# Antibody Fv substitutions against an Oleiphilus nucleotidyltransferase

The target was a nucleotidyltransferase family protein from an unclassified Oleiphilus, possibly a single domain of it.

Target sequence: MPVRPTFKGQPFGLSPDYVQVIAGIVYAVPSVEKAVIFGSRVKGNFHKGSDVDIALYGDLDYSTVSHIQYQLNEETKIPLFFDVVAYSLLENDALKEHIDRVGQLVPGQNS

Starting Fv, heavy and light chains: VH: QVQLKESGPGILQPSQTLSLTCSFSGFSAKEEGGYSSWIRQPSGKGLEWLAHIDWDDDKAYNPSLKSRLKISKDTSNNQVFLKITSVDTADTATYYCVQNRGRYWGQGTSVTVSS VL: DIVLTQSPGSLAVSLGQRATISCRASESLSGLINNKLHWYQQKPGQPPKLLIYRASNLRSGIPDRFSGSGSRTDFTLTINPVEADDVATYYCQQQYKIPRTFGAGTKLEIK

Co-folded model of the target and the binder:
Amino acid sequence: MPVRPTFKGQPFGLSPDYVQVIAGIVYAVPSVEKAVIFGSRVKGNFHKGSDVDIALYGDLDYSTVSHIQYQLNEETKIPLFFDVVAYSLLENDALKEHIDRVGQLVPGQNS
Amino acid sequence: QVQLKESGPGILQPSQTLSLTCSFSGFSAKEEGGYSSWIRQPSGKGLEWLAHIDWDDDKAYNPSLKSRLKISKDTSNNQVFLKITSVDTADTATYYCVQNRGRYWGQGTSVTVSS
Amino acid sequence: DIVLTQSPGSLAVSLGQRATISCRASESLSGLINNKLHWYQQKPGQPPKLLIYRASNLRSGIPDRFSGSGSRTDFTLTINPVEADDVATYYCQQQYKIPRTFGAGTKLEIK
């Protein structure tokens, strides 16, 4: 199992409570099969103010993705900005390759 | 509901130290005090970012004010502080406490540095 | 420092018309997915209020007659239709680099 990047002992450089809130929002949508965090937060070279980049897998449309992004940005008190994409809707092969290479799972709630 | 209130001295003389306090409420108690910034605006002019402090006590400062700025926080009392040393008339402005990267702003506190 | 150039400096529009405000950055504001450019409205005697974050995302509670577009260095705030309540100064801000910087503002008036 690959080791997740941490910052001050926290996965993704995020508190466990923030990770739980994120998981609660993304996995509340039945068509989300899994969610991964990608970009700088999984490469160990991020800054504390970095955006949180999330890729969702599943049979998703743009309106569902936009709603999840809205919830993360507007309906939490997490002091960060979130970018949410659906993997299946991406047309940028380089971005897909990045997500495939570095994406790390957002743990499911209460398994 | 998030609420922010700035307080400061109102009027200073040149060379004094400006001390500002931001008191806030309505954030989750589970995490450190979020992400706080100070931004100022001289009367009738634009906005200038001064400093920020995040939940991990990491800080950044506007280099144009060099070492005159000090930002700090008291998480247990939900307060963020800014000090500006050696003020002059160019520091006359309204000072805003800003939370969560611009999502929440205080009403501002007016500071005049008079000769 | 990243310089943000807003145009026009002021404009007067009739009620019901479209207003368009431009912000040009001296270097690209592109993150991995979105651009780190924000729009604020400031009415006289009030603090700025966040309208649009990361180029195109509408802040909760802001009417959808406000919209943002653009990428990299060229960004636009559109108000359509303009209403009397929209009389204000509008600022763009970048959060891509330290120091965070603002445009000089655009004053909107009803003619």
């Amino acid at each position: 199992m690959p080791v997740r990047p941490t910052f001050k002992g926290q996965p993704f450089g995020l508190s466990p409570d923030y990770v739980q809130v994120i998981a609660g929002i993304v996995y509340a949508v039945p068509s989300v099969e899994k969610a991964v965090i990608f970009g700088s937060r999984v490469k160990g070279n991020f800054h504390k103010g970095s955006d949180v980049d999330i890729a969702l897998y599943g049979d998703l449309d743009y309106s569902t993705v936009s709603h999840i992004q809205y919830q993360l940005n507007e309906e939490t008190k997490i002091p960060l900005f979130f970018d949410v994409v659906a993997y299946s809707l991406l047309e940028n092969d380089a971005l897909k390759e990045h997500i495939d290479r570095v994406g790390q799972l957002v743990p499911g709630q209460n398994s | 509901q998030v609420q922010l209130k700035e307080s400061g001295p109102g009027i200073l003389q040149p060379s004094q130290t400006l001390s500002l306090t931001c008191s806030f409420s309505g954030f989750s108690a589970k995490e450190e005090g979020g992400y706080s910034s100070w931004i100022r605006q001289p009367s009738g002019k634009g906005l200038e970012w001064l400093a920020h402090i995040d939940w991990d006590d990491d800080k950044a400062y506007n280099p144009s004010l060099k070492s005159r700025l000090k930002i700090s926080k008291d998480t247990s009392n939900n307060q963020v502080f800014l000090k500006i040393t050696s003020v002059d008339t160019a520091d006359t402005a309204t000072y805003y406490c800003v939370q969560n990267r611009g999502r929440y702003w205080g009403q501002g506190t007016s500071v005049t540095v008079s000769s | 420092d990243i310089v943000l150039t807003q145009s026009p400096g002021s404009l007067a529009v009739s009620l019901g018309q479209r207003a368009t405000i431009s912000c040009r950055a001296s270097e690209s504001l592109s993150g991995l997915i979105n651009n780190k450019l924000h729009w604020y409205q400031q009415k006289p005697g009030q603090p700025p209020k966040l309208l649009i974050y990361r180029a195109s995302n509408l802040r909760s509670g802001i009417p959808d007659r406000f919209s943002g577009s653009g990428s990299r260095t060229d960004f636009t705030l559109t108000i359509n239709p303009v209403e009397a309540d929209d009389v204000a100064t509008y600022y763009c801000q970048q959060q891509y680099k330290i120091p965070r910087t603002f445009g000089a503002g655009t004053k909107l008036e009803i003619k």

The site ran from the target's Pro79 and Leu80 along a strand carrying Phe81 and Asp83. It was flanked by a helix bearing Tyr70, Asn73 and Glu74, and by loops holding Phe38, Lys48 and Asp51. Numbering is sequential along each chain and follows no antibody scheme.

All structures and binding effects here were inferred by computation, not observed. Each design was made from the best so far, called the working design, and compared with it.

## Design 1

The predicted effect of heavy G26A and D58S with light L32I was a large reduction in binding. In CDR-L1, Leu32 had rested against the target's Phe38, Leu95 and His98, whereas Ile32 lay against Gly39. Branching nearer the backbone may have fitted that patch poorly. The two heavy positions had made only glancing contacts, though heavy Trp55 also left the target's Pro79 and Leu80. The starting Fv remained the working design.

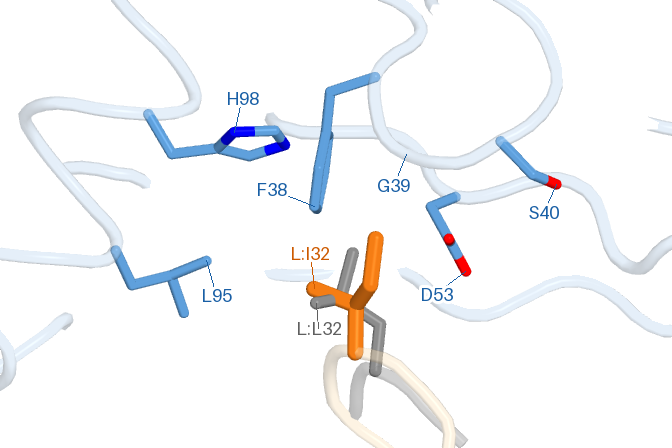
Light L32I near target Phe38, Gly39, Leu95 and His98, with the old side chain gray, the new one orange and target residues blue. The close-ups each come from a single predicted structure, whose polar contacts are dashed; a bond that most other predictions lack is treated as absent in the text.

## Design 2

With heavy K30R, R101S and R103W, predicted binding fell steeply, and the set was dropped. No reliable complex emerged. Heavy Lys30 had lacked a steady contact, but both CDR-H3 arginines had lain against the target's Phe81. Arg101 had hydrogen-bonded to the target backbone at Gly49, and Arg103 at Asn73 and Leu80. A short serine and a rigid tryptophan may have been unable to match that reach.

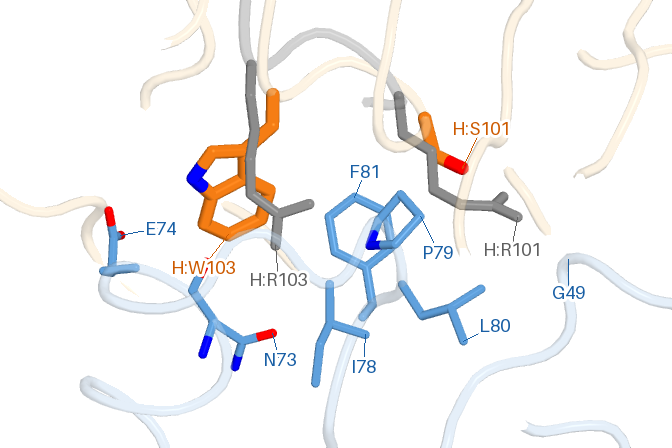
Heavy R103W and R101S with target Gly49, Asn73, Leu80 and Phe81.

## Design 3

Heavy G34P and R103N gave what was predicted to be a much worse binder, and neither was kept. The Fv could not be placed with confidence. Asparagine was probably too short for the hydrogen bonds heavy Arg103 had made to the target's Asn73 and Leu80. Proline may also have constrained CDR-H1, where Gly34 had grazed the target's Pro79.

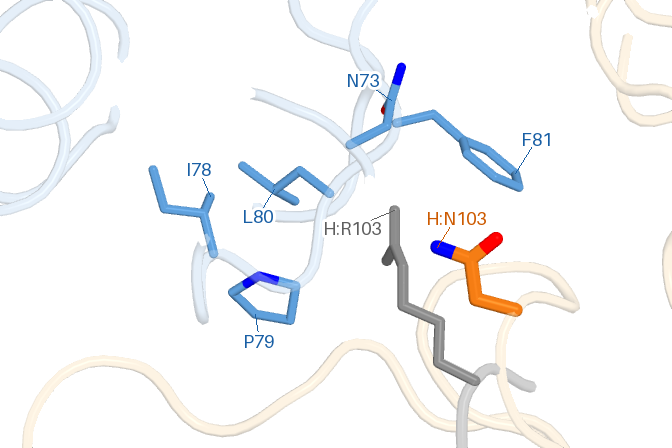
Heavy R103N with target Asn73, Leu80 and Phe81.

## Design 4

The pair light N34F and L58K underperformed the working design in predicted binding and was set aside. In CDR-L1, Phe34 still touched the target's Asp83 but lost the hydrogen bond Asn34 had made, while light Ile33 left the target's Asp53. Covering a carboxylate without offering a donor was a plausible cost. Light position 58, in CDR-L2, only brushed the target's Glu74 before and after.

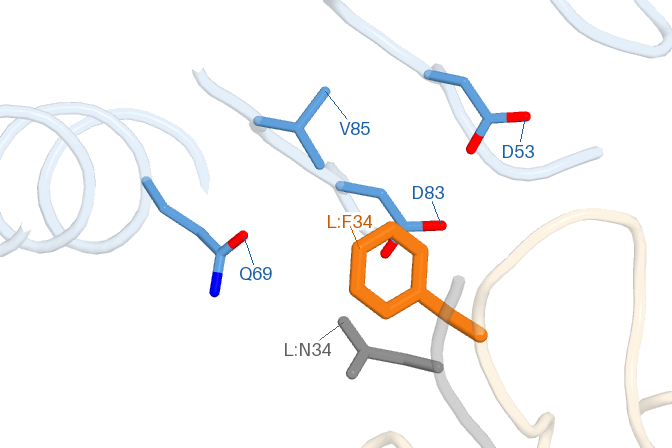
Light N34F with target Asp53, Gln69 and Asp83.

## Design 5

The computed change in binding for light I33M, H38D and Y53R was a decrease, so none was retained. In CDR-L1, Met33 kept the contacts of Ile33 except the target's Val85, and Asp38 lost the histidine's contact with the target's Phe81. In the framework, Arg53 still met Phe81 but gave up the target's Asn73 and Glu74. Heavy Arg101 also left Phe81, so thinner cover of that ring may have outweighed new backbone bonds from heavy Arg103.

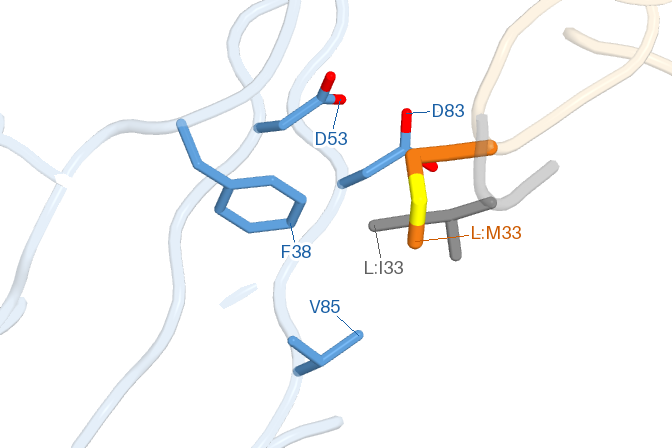
Light I33M with target Phe38, Asp53, Asp83 and Val85.

## Design 6

Judged against the working design, the predicted effect of heavy Y35R and N100P with light Y53K was a large reduction in binding. The set was discarded, and its binding arrangement was too uncertain to interpret. Heavy Tyr35 and Asn100 had both touched the target's Pro79, and light Tyr53 its Asn73, Glu74 and Phe81. Proline may have distorted CDR-H3, or lysine may have suited that surface poorly.

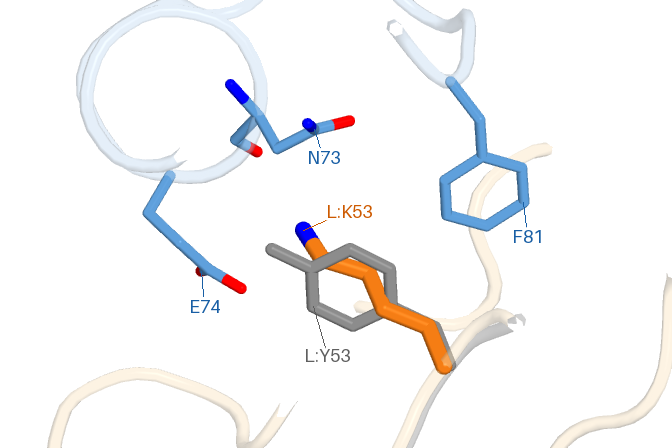
Light Y53K, with the variant laid onto the earlier design's pose, near target Asn73, Glu74 and Phe81.

## Design 7

When heavy G34S, N100L and R101N were made, predicted binding dropped sharply, and the working design stood. No dependable complex was obtained. Heavy Gly34 and Asn100 had bordered the target's Pro79, while Arg101 had reached its Gly49 and Phe81. Asparagine may have been too short at 101, but the neighboring changes could equally have been responsible.

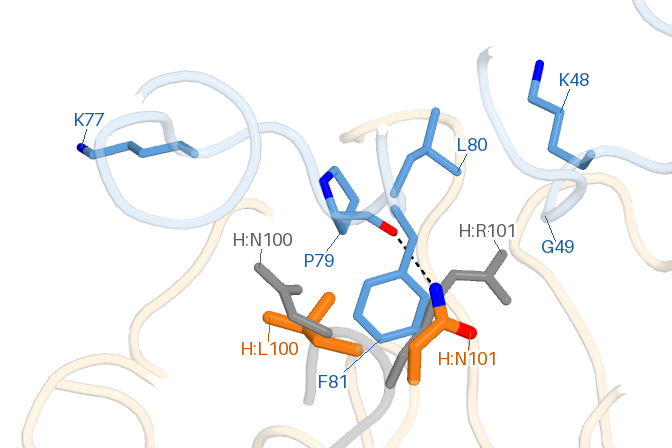
Heavy R101N and N100L with target Gly49, Pro79 and Phe81.

## Design 8

Heavy A29L, G34V and Y35R, all in CDR-H1, gave a predicted better binder, which became the working design. Val34 sat against the target's Pro79, which glycine had only skimmed. Arg35 gave up the tyrosine's Pro79 contact and just reached the target's Gly49, while position 29 still had no steady partner.

Heavy Glu32 newly touched the target's Leu14 and hydrogen-bonded to its Ser15, although heavy Trp55 left Pro79 and Leu80. A nonpolar partner for the proline ring and a better-seated loop were plausible reasons for the gain, but no substitution could be credited alone.

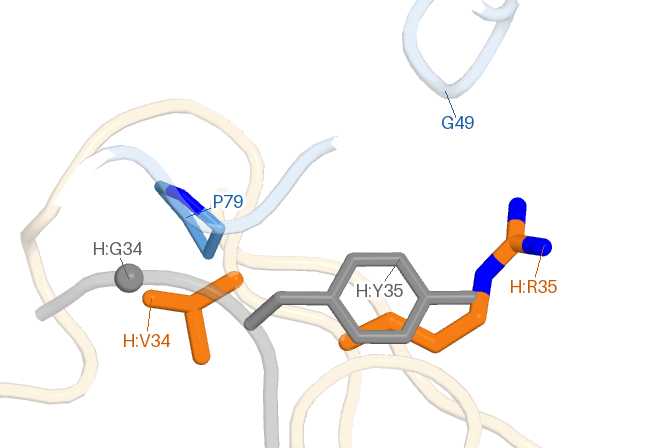
Heavy G34V and Y35R with target Gly49 and Pro79.

## Design 9

The pair light N34T and L58I roughly matched the working design in predicted binding and was not adopted. Thr34 preserved the hydrogen bond to the target's Asp83. Together with design 4, this suggested that a small donor suited the position. Light Ile58 only skimmed the target's Tyr70 and Glu74, and heavy Asp58 lost a salt bridge to the target's Lys48 at no evident net cost.

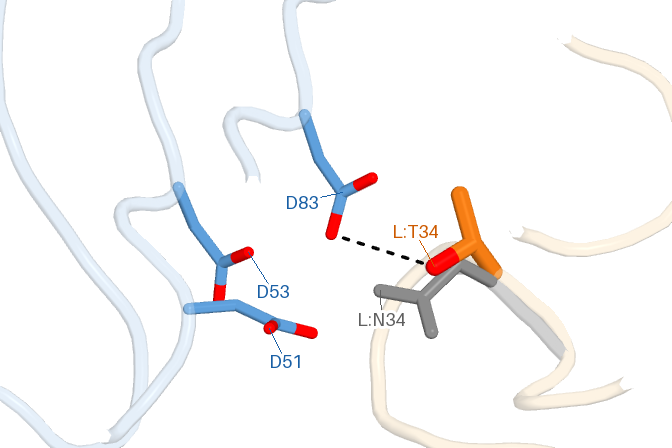
Light N34T with target Asp51, Asp53 and Asp83.

## Design 10

For heavy W55Y and R101W with light R59N, the predicted change in binding was a large decrease, and the set was rejected. The complex could not be modelled reliably. Heavy Trp55, in CDR-H2, had leaned on the target's Lys48. Light Arg59, in CDR-L2, had formed a salt bridge with the target's Glu74, which neutral asparagine could not supply. Tryptophan at heavy 101 may also have been too bulky beside the target's Phe81.

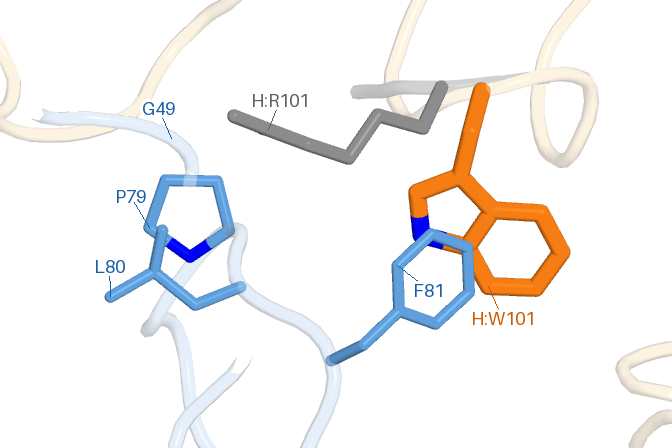
Heavy R101W with target Gly49, Pro79 and Phe81.

## Design 11

The predicted effect of heavy G33S and V34N with light R59K was a reduction in binding, so they were not carried forward. Heavy Ser33 drew closer to the target's Pro79 and Leu80, and Asn34 still met Pro79, though with a polar group. Light Lys59 kept the salt bridge to the target's Glu74 but lost the arginine's close packing.

Heavy Glu31 gained contacts with the target's Tyr18 and Pro79, while heavy Glu32 left its Leu14. With gains and losses mixed, the contacts offered no clear explanation.

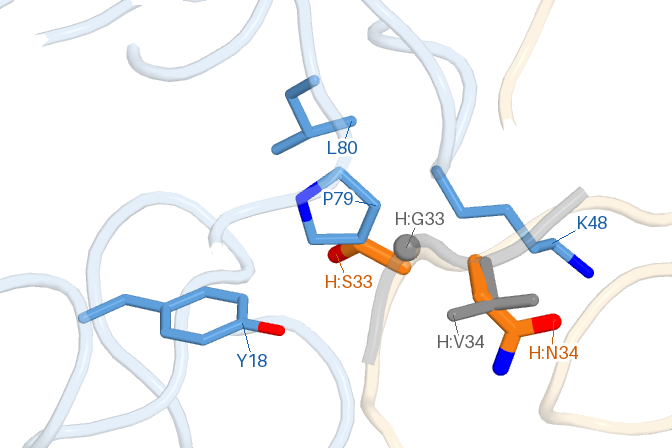
Heavy G33S and V34N with target Tyr18, Pro79 and Leu80.

## Design 12

With heavy R101Q and light S30L and S60I, predicted binding went up, and this became the working design. Heavy Gln101 stayed against the target's Phe81 without the arginine's backbone bonds to Gly49 and Pro79, so those bonds appeared dispensable. In CDR-L2, Ile60 lost the serine's hydrogen bond to the target's Tyr70 but kept its packing and its backbone bond to the target's Glu74.

Light Leu30 made no steady contact, and light Arg54 lost a salt bridge to the target's Asp83. Isoleucine may have suited the tyrosine ring better, but the contacts alone did not explain the gain.

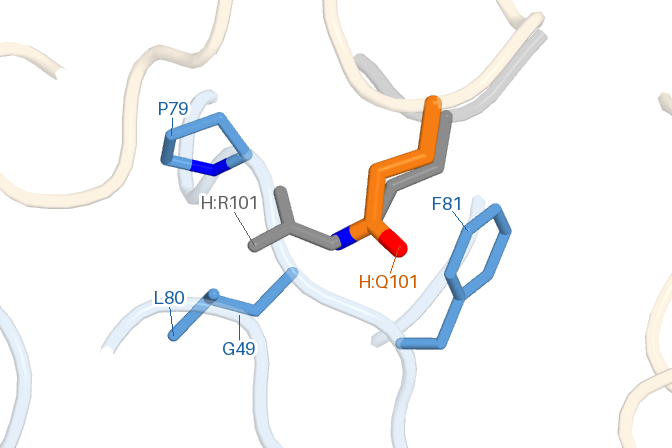
Heavy R101Q with target Gly49, Pro79 and Phe81.

## Design 13

Light I33V, K36L and Y53R yielded a far worse binder in the prediction and were abandoned. The Fv shifted on the target. The shorter Val33 left the target's Phe38 and Asp83, lying against Leu95 and His98. Leu36 lost the lysine's salt bridge to the target's Asp51, which light Arg53 took up while leaving the target's Asn73 and Glu74. Light Leu32 also left Phe38, suggesting that CDR-L1 had lost its seating.

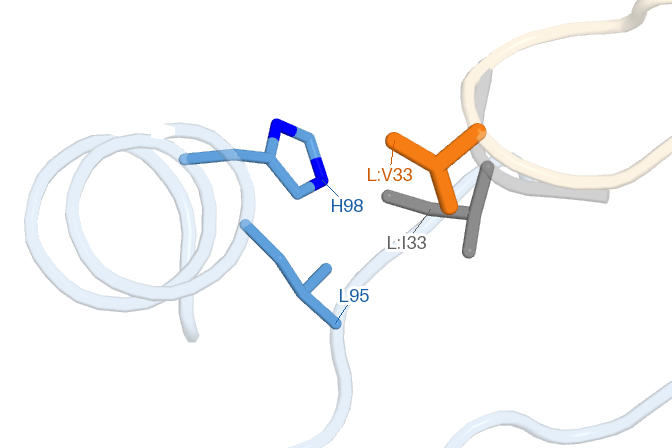
Light I33V near target Leu95 and His98, with the old binder laid onto the new pose.

## Design 14

The set of heavy E32D and R35Y with light I60S fell short of the working design in predicted binding and was not kept. Heavy Asp32 remained against the target's Ser15 and Tyr18 but lost hydrogen bonds to its Gln10 and the Ser15 backbone, probably through shorter reach. The other two substitutions restored starting residues. Heavy Tyr35 settled against the target's Gly49, while light Ser60 lost the isoleucine's contact with the target's Tyr70.

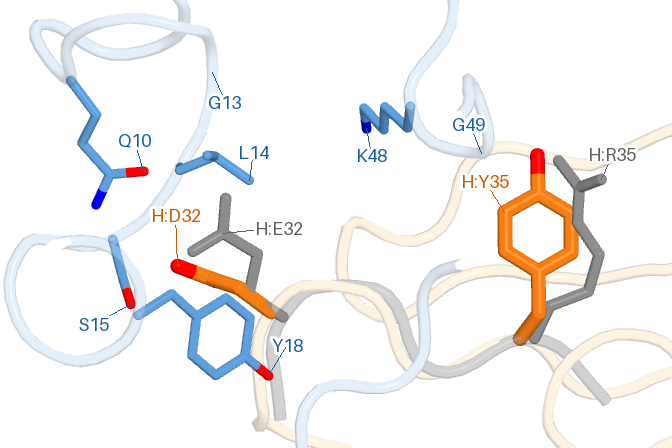
Heavy E32D and R35Y with target Gln10, Ser15, Tyr18 and Gly49.

## Design 15

The computed change in binding for heavy G33D and light L58Y was a large decrease, and both were dropped. Heavy Asp33 formed a salt bridge with the target's Lys48, but neighboring Glu32 lost hydrogen bonds to the target's Ser15 and Tyr18. Light Tyr58 only brushed the target's Tyr70 and Glu74. Replacing the flexible glycine may have disturbed CDR-H1 more than the new charge pair could repay.

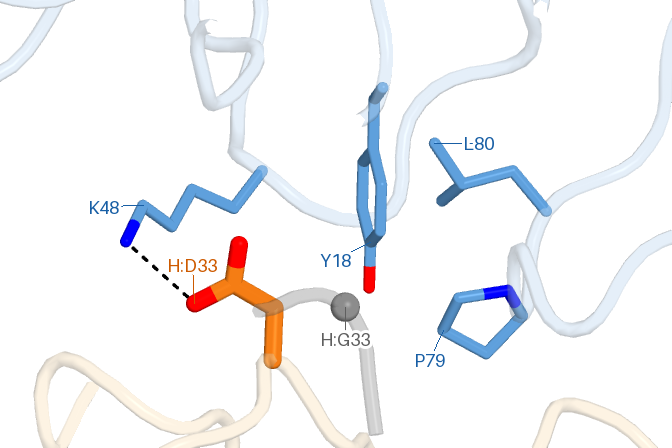
Heavy G33D with target Tyr18, Lys48, Pro79 and Leu80.

## Design 16

The predicted effect of heavy G33S and Q101P with light L58M was a large reduction in binding, leaving the working design unchanged. No trustworthy placement was found. Heavy Gly33 and light Leu58 had made only marginal contacts, whereas heavy Gln101 had lain against the target's Phe81. Proline may have removed that contact and bent CDR-H3, although its effect was not isolated.

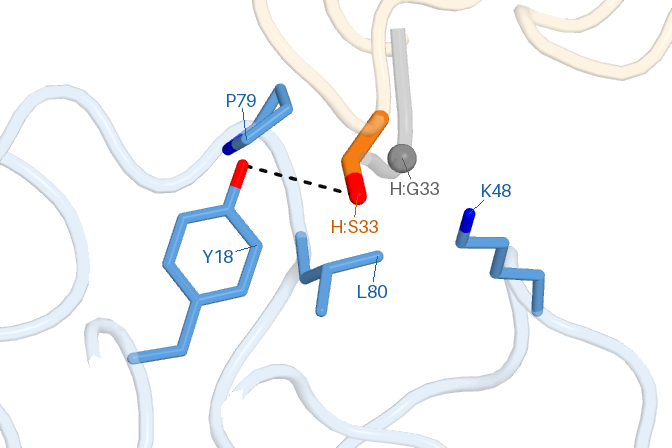
Heavy G33S with target Tyr18, Pro79 and Leu80.

## Design 17

With light N35S and Y53I, predicted binding rose, and both were carried forward. Light position 35 had no steady contact before or after. In the framework, Ile53 kept the target's Asn73 and Phe81 while giving up the tyrosine's contact and hydrogen bond with Glu74. A compact nonpolar residue may have suited this spot better than tyrosine or the positive side chains tried earlier.

Light Leu32 and Ile33 gained the target's Asp53 and Val84, respectively, though Ile33 left Leu95. Heavy Asp58 hydrogen-bonded to the target's His47, while it and heavy Asp56 lost salt bridges to Lys48.

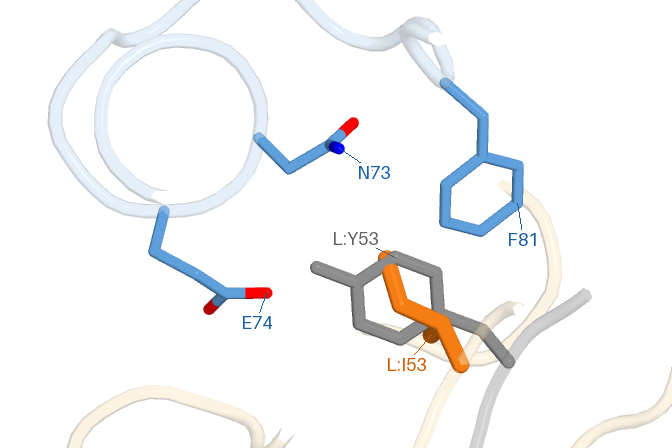
Light Y53I with target Asn73, Glu74 and Phe81.

## The final design

Design 17 was the best overall, with a confidently modelled interface and far better predicted binding than the start. It carried heavy A29L, G34V, Y35R and R101Q, and light S30L, N35S, Y53I and S60I.

Final sequence: VH: QVQLKESGPGILQPSQTLSLTCSFSGFSLKEEGVRSSWIRQPSGKGLEWLAHIDWDDDKAYNPSLKSRLKISKDTSNNQVFLKITSVDTADTATYYCVQNQGRYWGQGTSVTVSS VL: DIVLTQSPGSLAVSLGQRATISCRASESLLGLINSKLHWYQQKPGQPPKLLIIRASNLRIGIPDRFSGSGSRTDFTLTINPVEADDVATYYCQQQYKIPRTFGAGTKLEIK

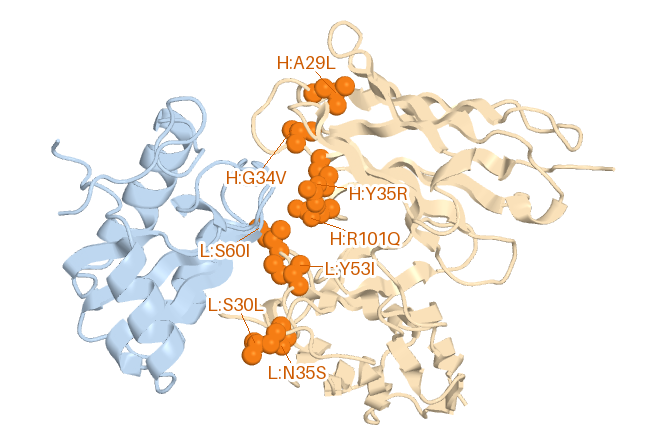
The whole final complex, with the target pale blue, the binder pale orange and side chains differing from the start as orange spheres.

## What the predictions favored

Substitutions always came in groups, so these preferences were inferences. The predictions favored enclosing the target's Phe81 with heavy Gln101 and Arg103 and light His38, Ile53 and Arg54, with the long Arg103 also bonding to the target backbone. They favored nonpolar side chains for nonpolar surfaces: heavy Val34 at the target's Pro79, light Leu32 and Ile33 at its Phe38, and light Ile60 at its Tyr70.

The target's acids were met by positive residues, with light Lys36 and Arg54 at Asp51, Arg54 at Asp83 and Arg59 at Glu74. Light 34 suited a small hydrogen-bond donor, asparagine or threonine. In CDR-H1, the favored arrangement kept Gly33 beside a Glu32 long enough to bond to the target's Ser15.

The predictions disfavored sets that replaced heavy Gly33, Asn100 or Arg103, put proline in CDR-H1 or CDR-H3, altered light Leu32 or Ile33, or placed a positive charge at light 53. New salt bridges did not rescue designs that lost their surrounding contacts.